# A nanobody against an AbiEii/AbiGii toxin family protein

The target was a nucleotidyl transferase of the AbiEii/AbiGii toxin family from Chromatiaceae.

Target sequence, possibly a single domain: MRLDDSLNEPVGETDLFALEAGSVIRTDSLVELVAEKLWALLQQEVRNRIRRQDIYDLHYLLSDHPLRDDPPIRARILERLVAKARARDLAVGPDAMGNPEIIRRSRAEYNNLASEIEGDLPDFDAVYGFVEAFYRSLPWEQG

Starting nanobody, numbered sequentially along the chain: DVQLQASGGGSVQAGGSLRLSCVASQNIDDFYAMGWYRQVPGSQRERVALIYSRGASYAGSVEGRFTISRDNAKNSIYLQMNNLKPEDSAVYYCRAMGPGDYWGQGTQVTVSS

Computed backbone of the complex, before any changes:
Amino acid sequence: MRLDDSLNEPVGETDLFALEAGSVIRTDSLVELVAEKLWALLQQEVRNRIRRQDIYDLHYLLSDHPLRDDPPIRARILERLVAKARARDLAVGPDAMGNPEIIRRSRAEYNNLASEIEGDLPDFDAVYGFVEAFYRSLPWEQG
Amino acid sequence: DVQLQASGGGSVQAGGSLRLSCVASQNIDDFYAMGWYRQVPGSQRERVALIYSRGASYAGSVEGRFTISRDNAKNSIYLQMNNLKPEDSAVYYCRAMGPGDYWGQGTQVTVSS
């Protein structure tokens, strides 16, 4: 199955009618977007990248999203994230966003986003805390 | 309404140690992050140390000397400050970040040469 949501491929018939027609498509897009952005954050040191936009985007996407706390959606996000790691023979775990290097790279140049958005840029420490709490809360363990 | 009570400030000689405490009026499991900021007159508050659900982040100037910790049973966080320098002199503020954003009243730390 392709993970590129630019094609908008449906996952299944039940998913097409979950809440409303747009919800199924937005559900698959949310899962892929969140998983891709979390993966990008975790790979910042390995790929020598700064992903400040991704930390902002995750907070923006999730803060008031009705599916943020939905257990099936959270499980699918984790499944996609694990799949991305396994495709590269890597593992991911619940403590990864506590890594000081990931925190430092996510913070780097974050304040430059103020010139790129409408309104006030939310405080980095609050944004990072929110995203890390979400990440840690995924259903990492069943053991 | 969340209350944060910071304490443990005082005067010490350079090379000394202090331990700051911050007690929250509610369960600190409700917050995404908590931590310490400091401010000298005429400057903006600067991050000193933050503790997340997992992990901690330190300002470069304090790394290796300061340690943040959490005791959920006491609804408290702590900042152990070792090998203090005159540059560490400031008012230290506790902050809790969750559905809201809360600050304590501050506690003065003064480090003499």
């Amino acid at each position: 199955m392709r993970l590129d949501d630019s094609l908008n491929e449906p996952v299944g018939e039940t998913d097409l009618f979950a809440l409303e027609a747009g919800s199924v498509i937005r559900t698959d897009s949310l899962v892929e977007l969140v998983a891709e952005k979390l993966w990008a954050l975790l790979q910042q040191e390995v790929r020598n990248r700064i992903r400040r936009q991704d930390i902002y985007d995750l907070h923006y996407l999730l803060s008031d999203h009705p599916l943020r706390d939905d257990p099936p959606i959270r499980a699918r996000i984790l499944e996609r994230l694990v799949a991305k790691a396994r495709a590269r023979d890597l593992a991911v775990g619940p403590d990864a966003m506590g890594n000081p290097e990931i925190i430092r790279r996510s913070r780097a140049e974050y304040n430059n986003l103020a010139s790129e958005i409408e309104g006030d840029l939310p405080d980095f420490d609050a944004v990072y805390g929110f995203v890390e709490a979400f990440y840690r809360s995924l259903p990492w363990e069943q053991g | 309404d969340v209350q944060l009570q910071a304490s443990g400030g005082g005067s010490v000689q350079a090379g000394g140690s202090l331990r700051l405490s911050c007690v929250a009026s509610q369960n600190i499991d409700d917050f995404y992050a908590m931590g310490w900021y400091r401010q000298v007159p005429g400057s903006q508050r600067e991050r000193v140390a933050l503790i997340y659900s997992r992990g901690a982040s330190y300002a470069g100037s304090v790394e290796g000397r300061f340690t943040i910790s959490r005791d959920n049973a006491k609804n408290s966080i702590y900042l152990q400050m070792n090998n203090l320098k005159p540059e560490d002199s400031a008012v230290y503020y506790c902050r809790a970040m969750g559905p809201g954003d809360y600050w304590g009243q501050g506690t003065q730390v003064t480090v003499s040469s």

All structures and changes in binding described here were predicted by computation, and none was measured.

## CDR1 and CDR2 around target E132

The first step combined Y32D in the binder's CDR1 with S53R in CDR2, and was predicted to destabilize the complex severely. In the starting design, Y32 lay against G129, F130 and A133 of the target, while the backbone of S53 formed a hydrogen bond to target E132. The variant could not be placed reliably on the target. Aspartate is a poor substitute for an aromatic ring on a nonpolar helical surface, and the new arginine may have been repelled by target R136, but the two effects could not be separated.

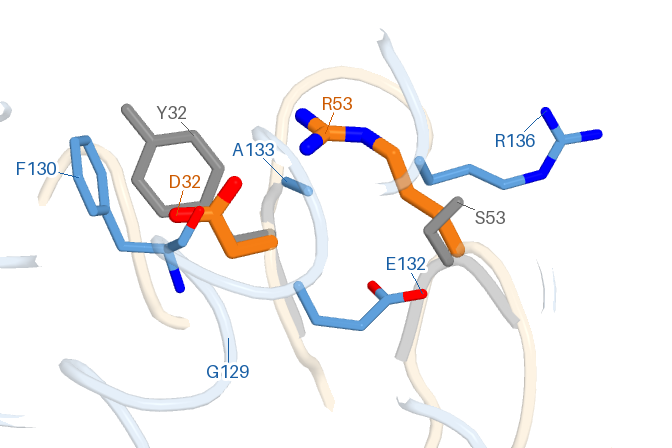
Y32D and S53R laid onto the earlier pose near target G129, F130, E132, A133 and R136, with old side chains in gray, new ones in orange and target residues in blue. The close-ups each come from a single predicted structure, whose polar contacts are dashed; some don't hold up in repeat predictions, and the text doesn't count them.

Step 2 made the single CDR2 replacement R54G, which was expected to reduce affinity greatly. The arginine had formed a salt bridge with target D95 and a backbone hydrogen bond to E132, and it also rested against target R136 despite their like charges. With glycine, no convincing binding mode emerged. The loss of the salt bridge, together with a more flexible backbone, may have left this version of the loop poorly anchored.

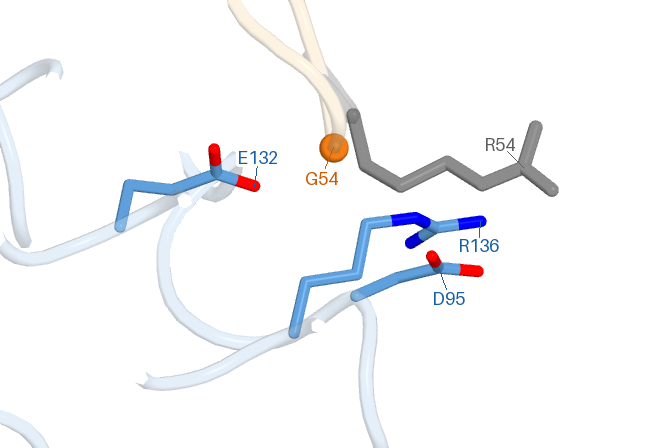
R54G beside target D95, E132 and R136.

In step 3, S53Y in CDR2 and M97V in CDR3 left the modelled interface essentially unchanged in quality. Y53 kept the backbone hydrogen bond to target E132 and added contact with R136. M97 had touched both D125 and A126 of the target, whereas the shorter valine reached only A126. Binder Y52 also gained hydrogen bonds to target R107 and D125 while losing its contact with G129. These gains and losses may have cancelled, and the starting design remained the running best.

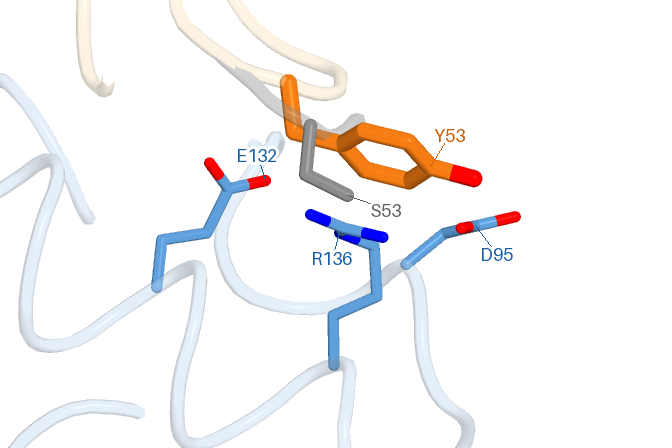
S53Y near target D95, E132 and R136.

## The surface around target D123, D125 and G129

Step 4 paired Y32R with the CDR3 replacement R95W, and was predicted to destabilize the complex. One replacement put a charge where tyrosine had covered target G129, F130 and A133. The other removed the salt bridge between binder R95 and target D123, which tryptophan cannot form. Either could have been responsible, and the variant's position was too uncertain for new contacts to be assigned.

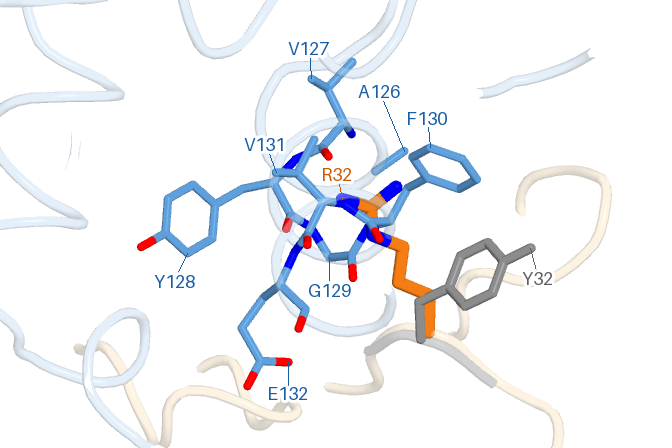
Y32R laid onto the earlier pose, beside the target stretch from A126 to E132.

With L50F and Y52S, both in CDR2, the modelled interface deteriorated sharply in step 5. L50 had rested against target D125, and the ring of Y52 had contacted target I103, Y128 and G129. No dependable pose was found for the variant. Serine is too short to span those residues, and phenylalanine may have been too bulky beside D125, although neither replacement was tested alone.

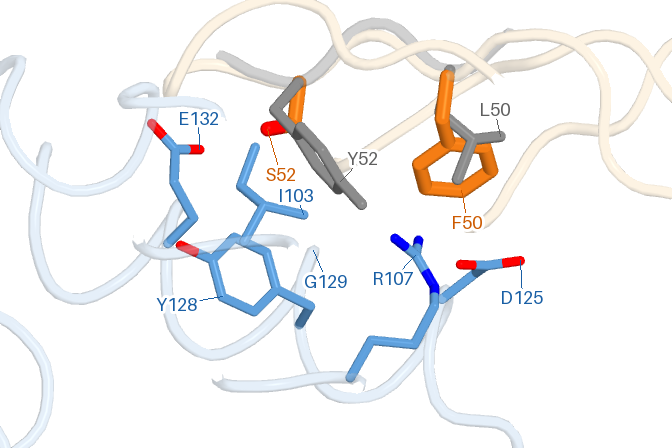
Y52S and L50F laid onto the earlier pose, with target I103, R107, D125, Y128, G129 and E132.

## CDR2 and the neighboring position 33

Step 6 introduced A56R in CDR2 and was expected to enhance affinity. The residue's own contacts did not explain the gain: alanine had only grazed target G98 and I103, and arginine only grazed I103. Elsewhere, binder Y52 gained hydrogen bonds to target R107 and D125, suggesting an indirect effect on how the loop sat. The same bonds had appeared in step 3 without a net benefit, however, so they were at most a partial explanation. The A56R design became the running best.

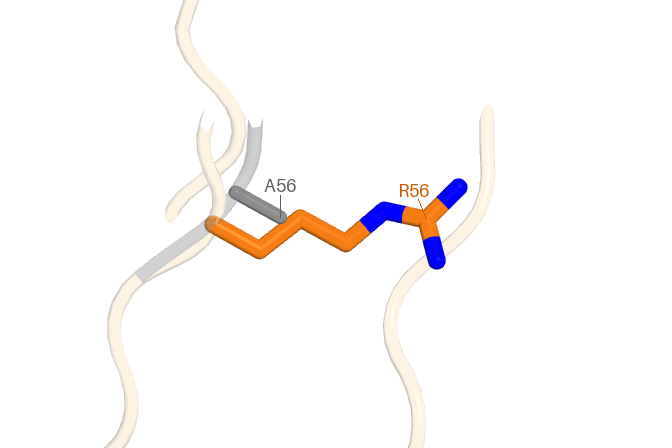
A56R, with no target residue close enough to be drawn.

Built on that design, step 7 added A33L in CDR1 and G55F in CDR2, and was predicted to destabilize the complex strongly. Both original residues were small and made only slight contact, A33 with target D125 and G55 with target G98 and I103. The variant had no well-defined pose. There may have been too little room for the larger side chains, or the loop may have needed a backbone shape at position 55 that glycine adopts most easily.

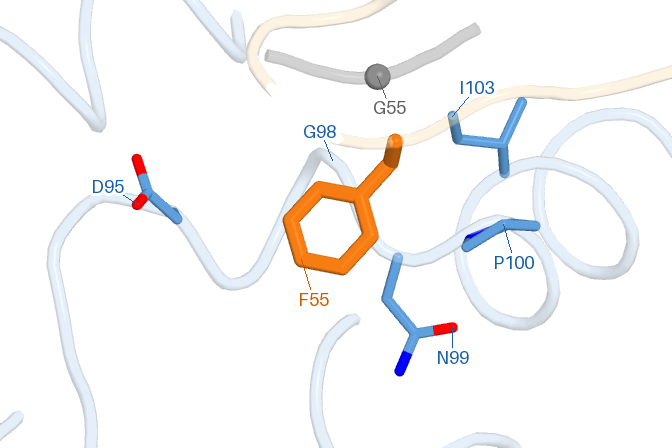
G55F near target D95, G98, N99, P100 and I103.

Step 8 repeated R54G, now in the presence of R56, and a large reduction in affinity was again expected. In the running best, R54 still formed its salt bridge with target D95 and lay against R136. Without it, the binder once more lacked a credible placement, so the arginine two positions along evidently did not compensate.

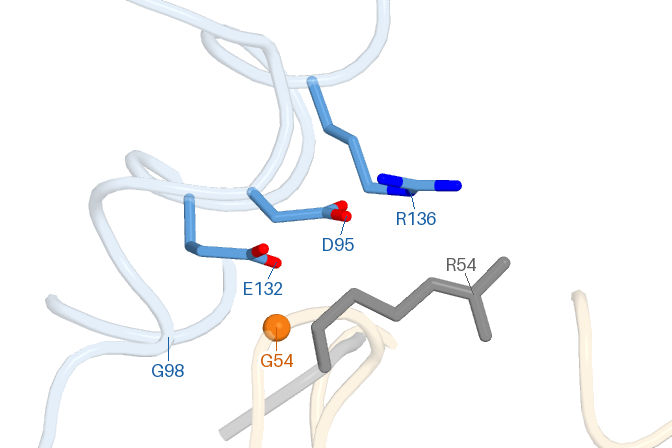
R54G laid onto the earlier pose, with target D95, G98, E132 and R136.

The CDR2 replacement S57T, in step 9, made the modelled interface deteriorate markedly. S57 formed a hydrogen bond to target R107 in the running best. Threonine retains a hydroxyl group, yet the variant could not be positioned with confidence. Its extra methyl group might have turned the hydroxyl away or disturbed the backbone, but the contacts did not account for so large an effect.

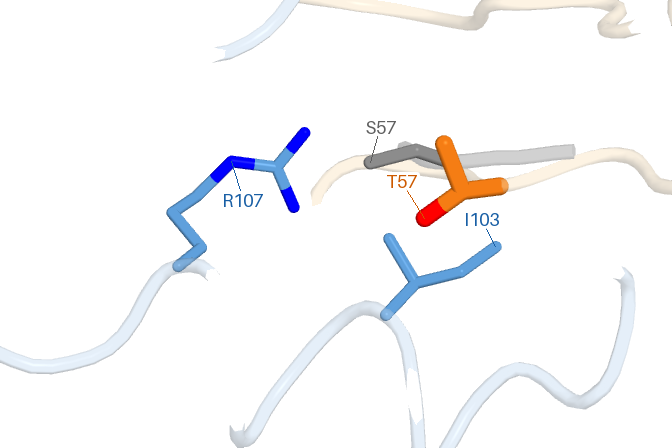
S57T beside target I103 and R107.

Step 10 combined A33P with R54G and was predicted to stabilize the complex. The binder shifted on the target. P33 lightly touched target G129 as well as D125, while G54 gave up the arginine's contacts with D95 and R136 and only brushed target G98 and P100. Binder S53 gained a hydrogen bond to target E132, and binder P99 in CDR3 came to rest on A133 as Y32 left G129, F130 and A133.

Because R54G alone had twice been unfavorable, its effect evidently depended on position 33. Proline may have stiffened CDR1 and favored a pose that no longer needed the D95 salt bridge. A33P was never tested alone, so it remained unclear whether the glycine helped or was merely tolerated. Both replacements joined A56R in the running best.

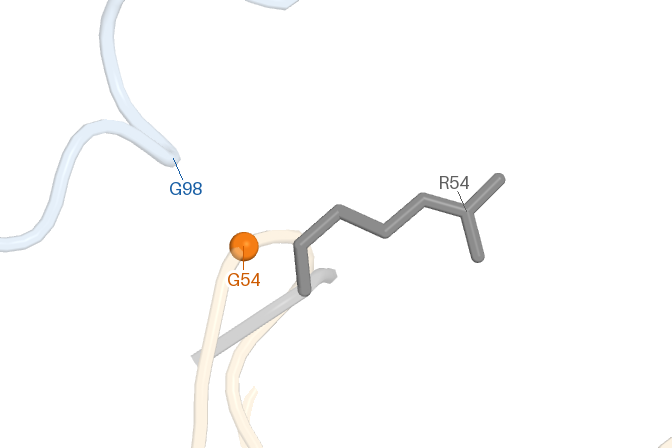
R54G near target G98, with the earlier binder laid onto the new pose.

In step 11, S53P and G54V were expected to reduce affinity steeply. They replaced the serine that bonded to target E132 and the glycine that skimmed target G98 and P100, and no reliable pose resulted. Proline has neither a hydroxyl group nor a backbone NH to donate a hydrogen bond, and valine restricts the backbone far more than glycine does. Together they may have distorted the turn of CDR2.

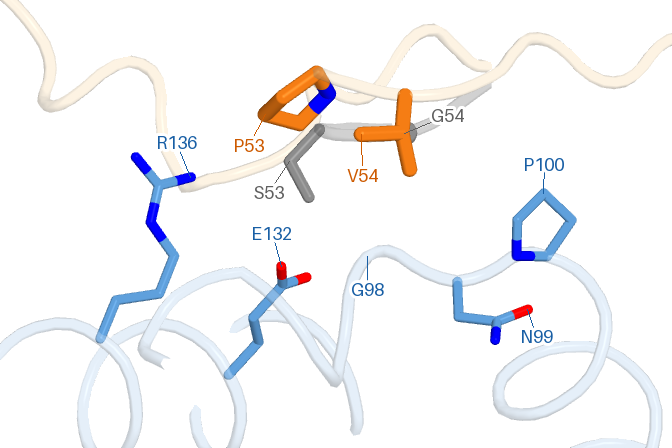
G54V and S53P laid onto the earlier pose, with target G98, N99, P100, E132 and R136.

Step 12 brought in P33H and S53K, and the modelled interface deteriorated badly, leaving the binder's placement uncertain. Histidine removed the backbone constraint of proline and added bulk next to target D125 and G129. Lysine could in principle have paired with target E132, the serine's partner, but it also brought a positive charge near R136. The share of each replacement was unknown.

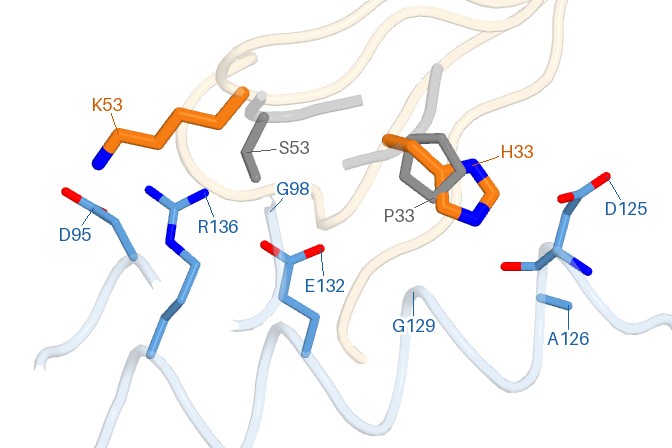
P33H and S53K laid onto the earlier pose, among target residues including D125, G129, E132 and R136.

## CDR3 along target D123 to A133

Step 13 made the replacement G98Y in the binder's CDR3, which was predicted to destabilize the complex substantially. The glycine had lightly touched target G129, F130 and A133. Tyrosine made firmer contact with A133, but binder P99 lost its own contact there. Binder Y52 also lost its hydrogen bonds to target R107 and D125, gaining contact with Y128. The ring appeared to have unseated the binder, so that one added contact came at the cost of several others.

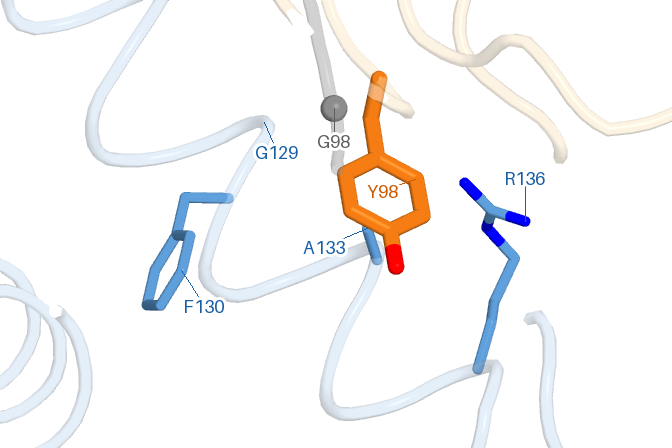
Binder G98Y against target G129, F130, A133 and R136.

For M97R with P99L, in step 14, affinity was expected to fall sharply. M97 had lain over target D125 and A126, and P99 against A133, but the variant yielded no trustworthy pose. Although acidic target residues were nearby, arginine may have suited the nonpolar A126 poorly. Leucine, for its part, could not constrain the loop as proline had.

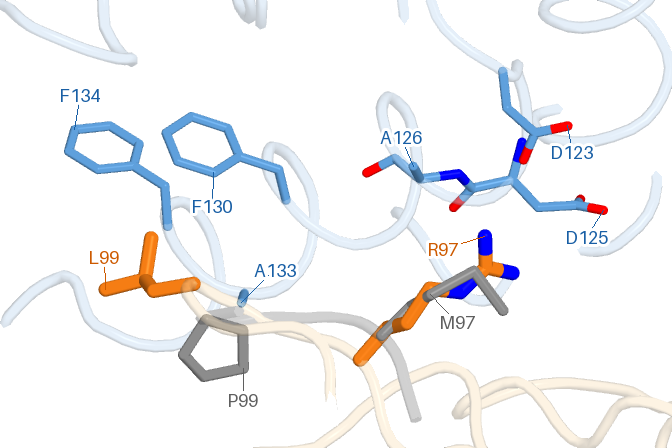
M97R and P99L near target D123, D125, A126, F130, A133 and F134.

Step 15 tested R95Y alone, and the modelled interface deteriorated greatly. Tyrosine could not reproduce the salt bridge from binder R95 to target D123, and the binder had no clear position without it. As a single replacement, this gave the most direct evidence that the arginine mattered, probably as a charged anchor on that target loop.

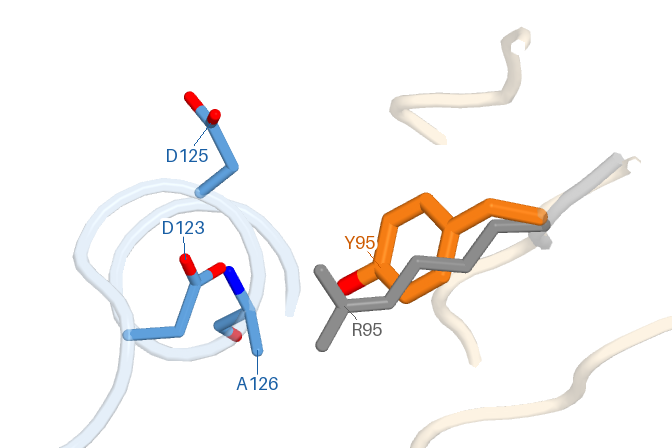
Binder R95Y laid onto the earlier pose, beside target D123, D125 and A126.

In step 16, R95N and M97I were predicted to destabilize the complex heavily, again with no dependable pose. Asparagine is polar but too short and uncharged to replace the arginine at target D123. Isoleucine changed the shape presented to D125 and A126. Since the similarly branched valine had been tolerated alongside S53Y in step 3, the lost salt bridge was the likelier cause. The running best stayed as it was.

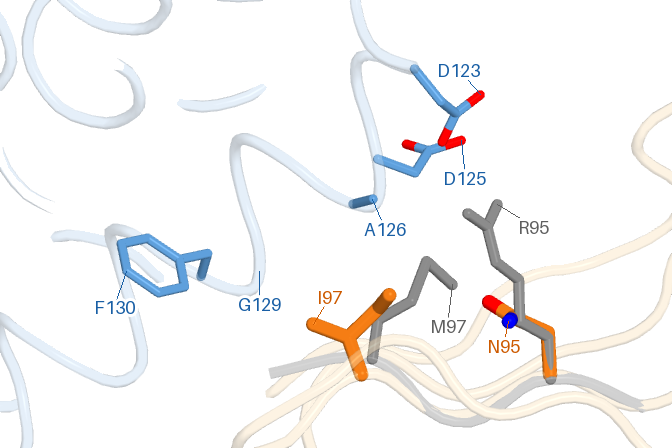
M97I and R95N laid onto the earlier pose, with target D123, D125, A126, G129 and F130.

## The interface as a whole

The best design overall came from step 10 and carried A33P, R54G and A56R. It was expected to have much higher affinity than the starting nanobody, although its modelled interface was only moderately certain.

Final sequence: DVQLQASGGGSVQAGGSLRLSCVASQNIDDFYPMGWYRQVPGSQRERVALIYSGGRSYAGSVEGRFTISRDNAKNSIYLQMNNLKPEDSAVYYCRAMGPGDYWGQGTQVTVSS

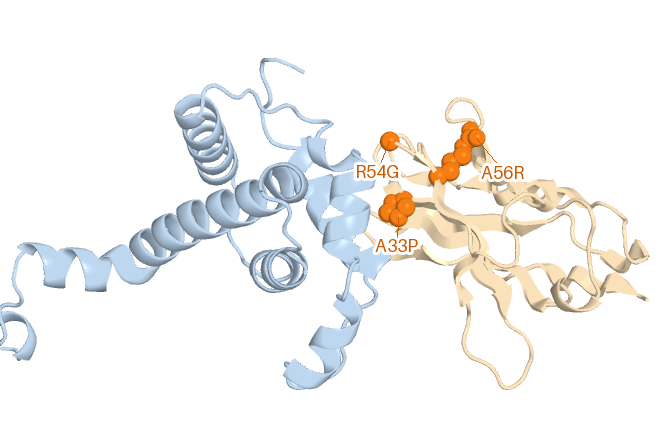
The whole final complex, with the target in pale blue, the binder in pale orange and the side chains that differ from the start as orange spheres.

The predictions favored a binder with arginine at position 95 to pair with target D123, and nonpolar residues along the adjoining helix: L50 on D125, M97 on D125 and A126, and P99 on A133. In CDR2 they favored Y52, whose ring lay on target I103 and which bonded to R107 and D125, along with serine at 53 for E132 and serine at 57. Binder Y32 ended up against target R136. Arginine was preferred to alanine at 56 despite little direct contact, and glycine at 54 was favorable only in combination with proline at 33.

The predictions argued against replacing binder R95 with a neutral residue, putting a bulky ring at binder position 98, or exchanging S57 even for threonine. Charges at 32, 53 or 97 and large side chains at 33 or 55 also fared poorly, though only in paired replacements that left their individual effects uncertain.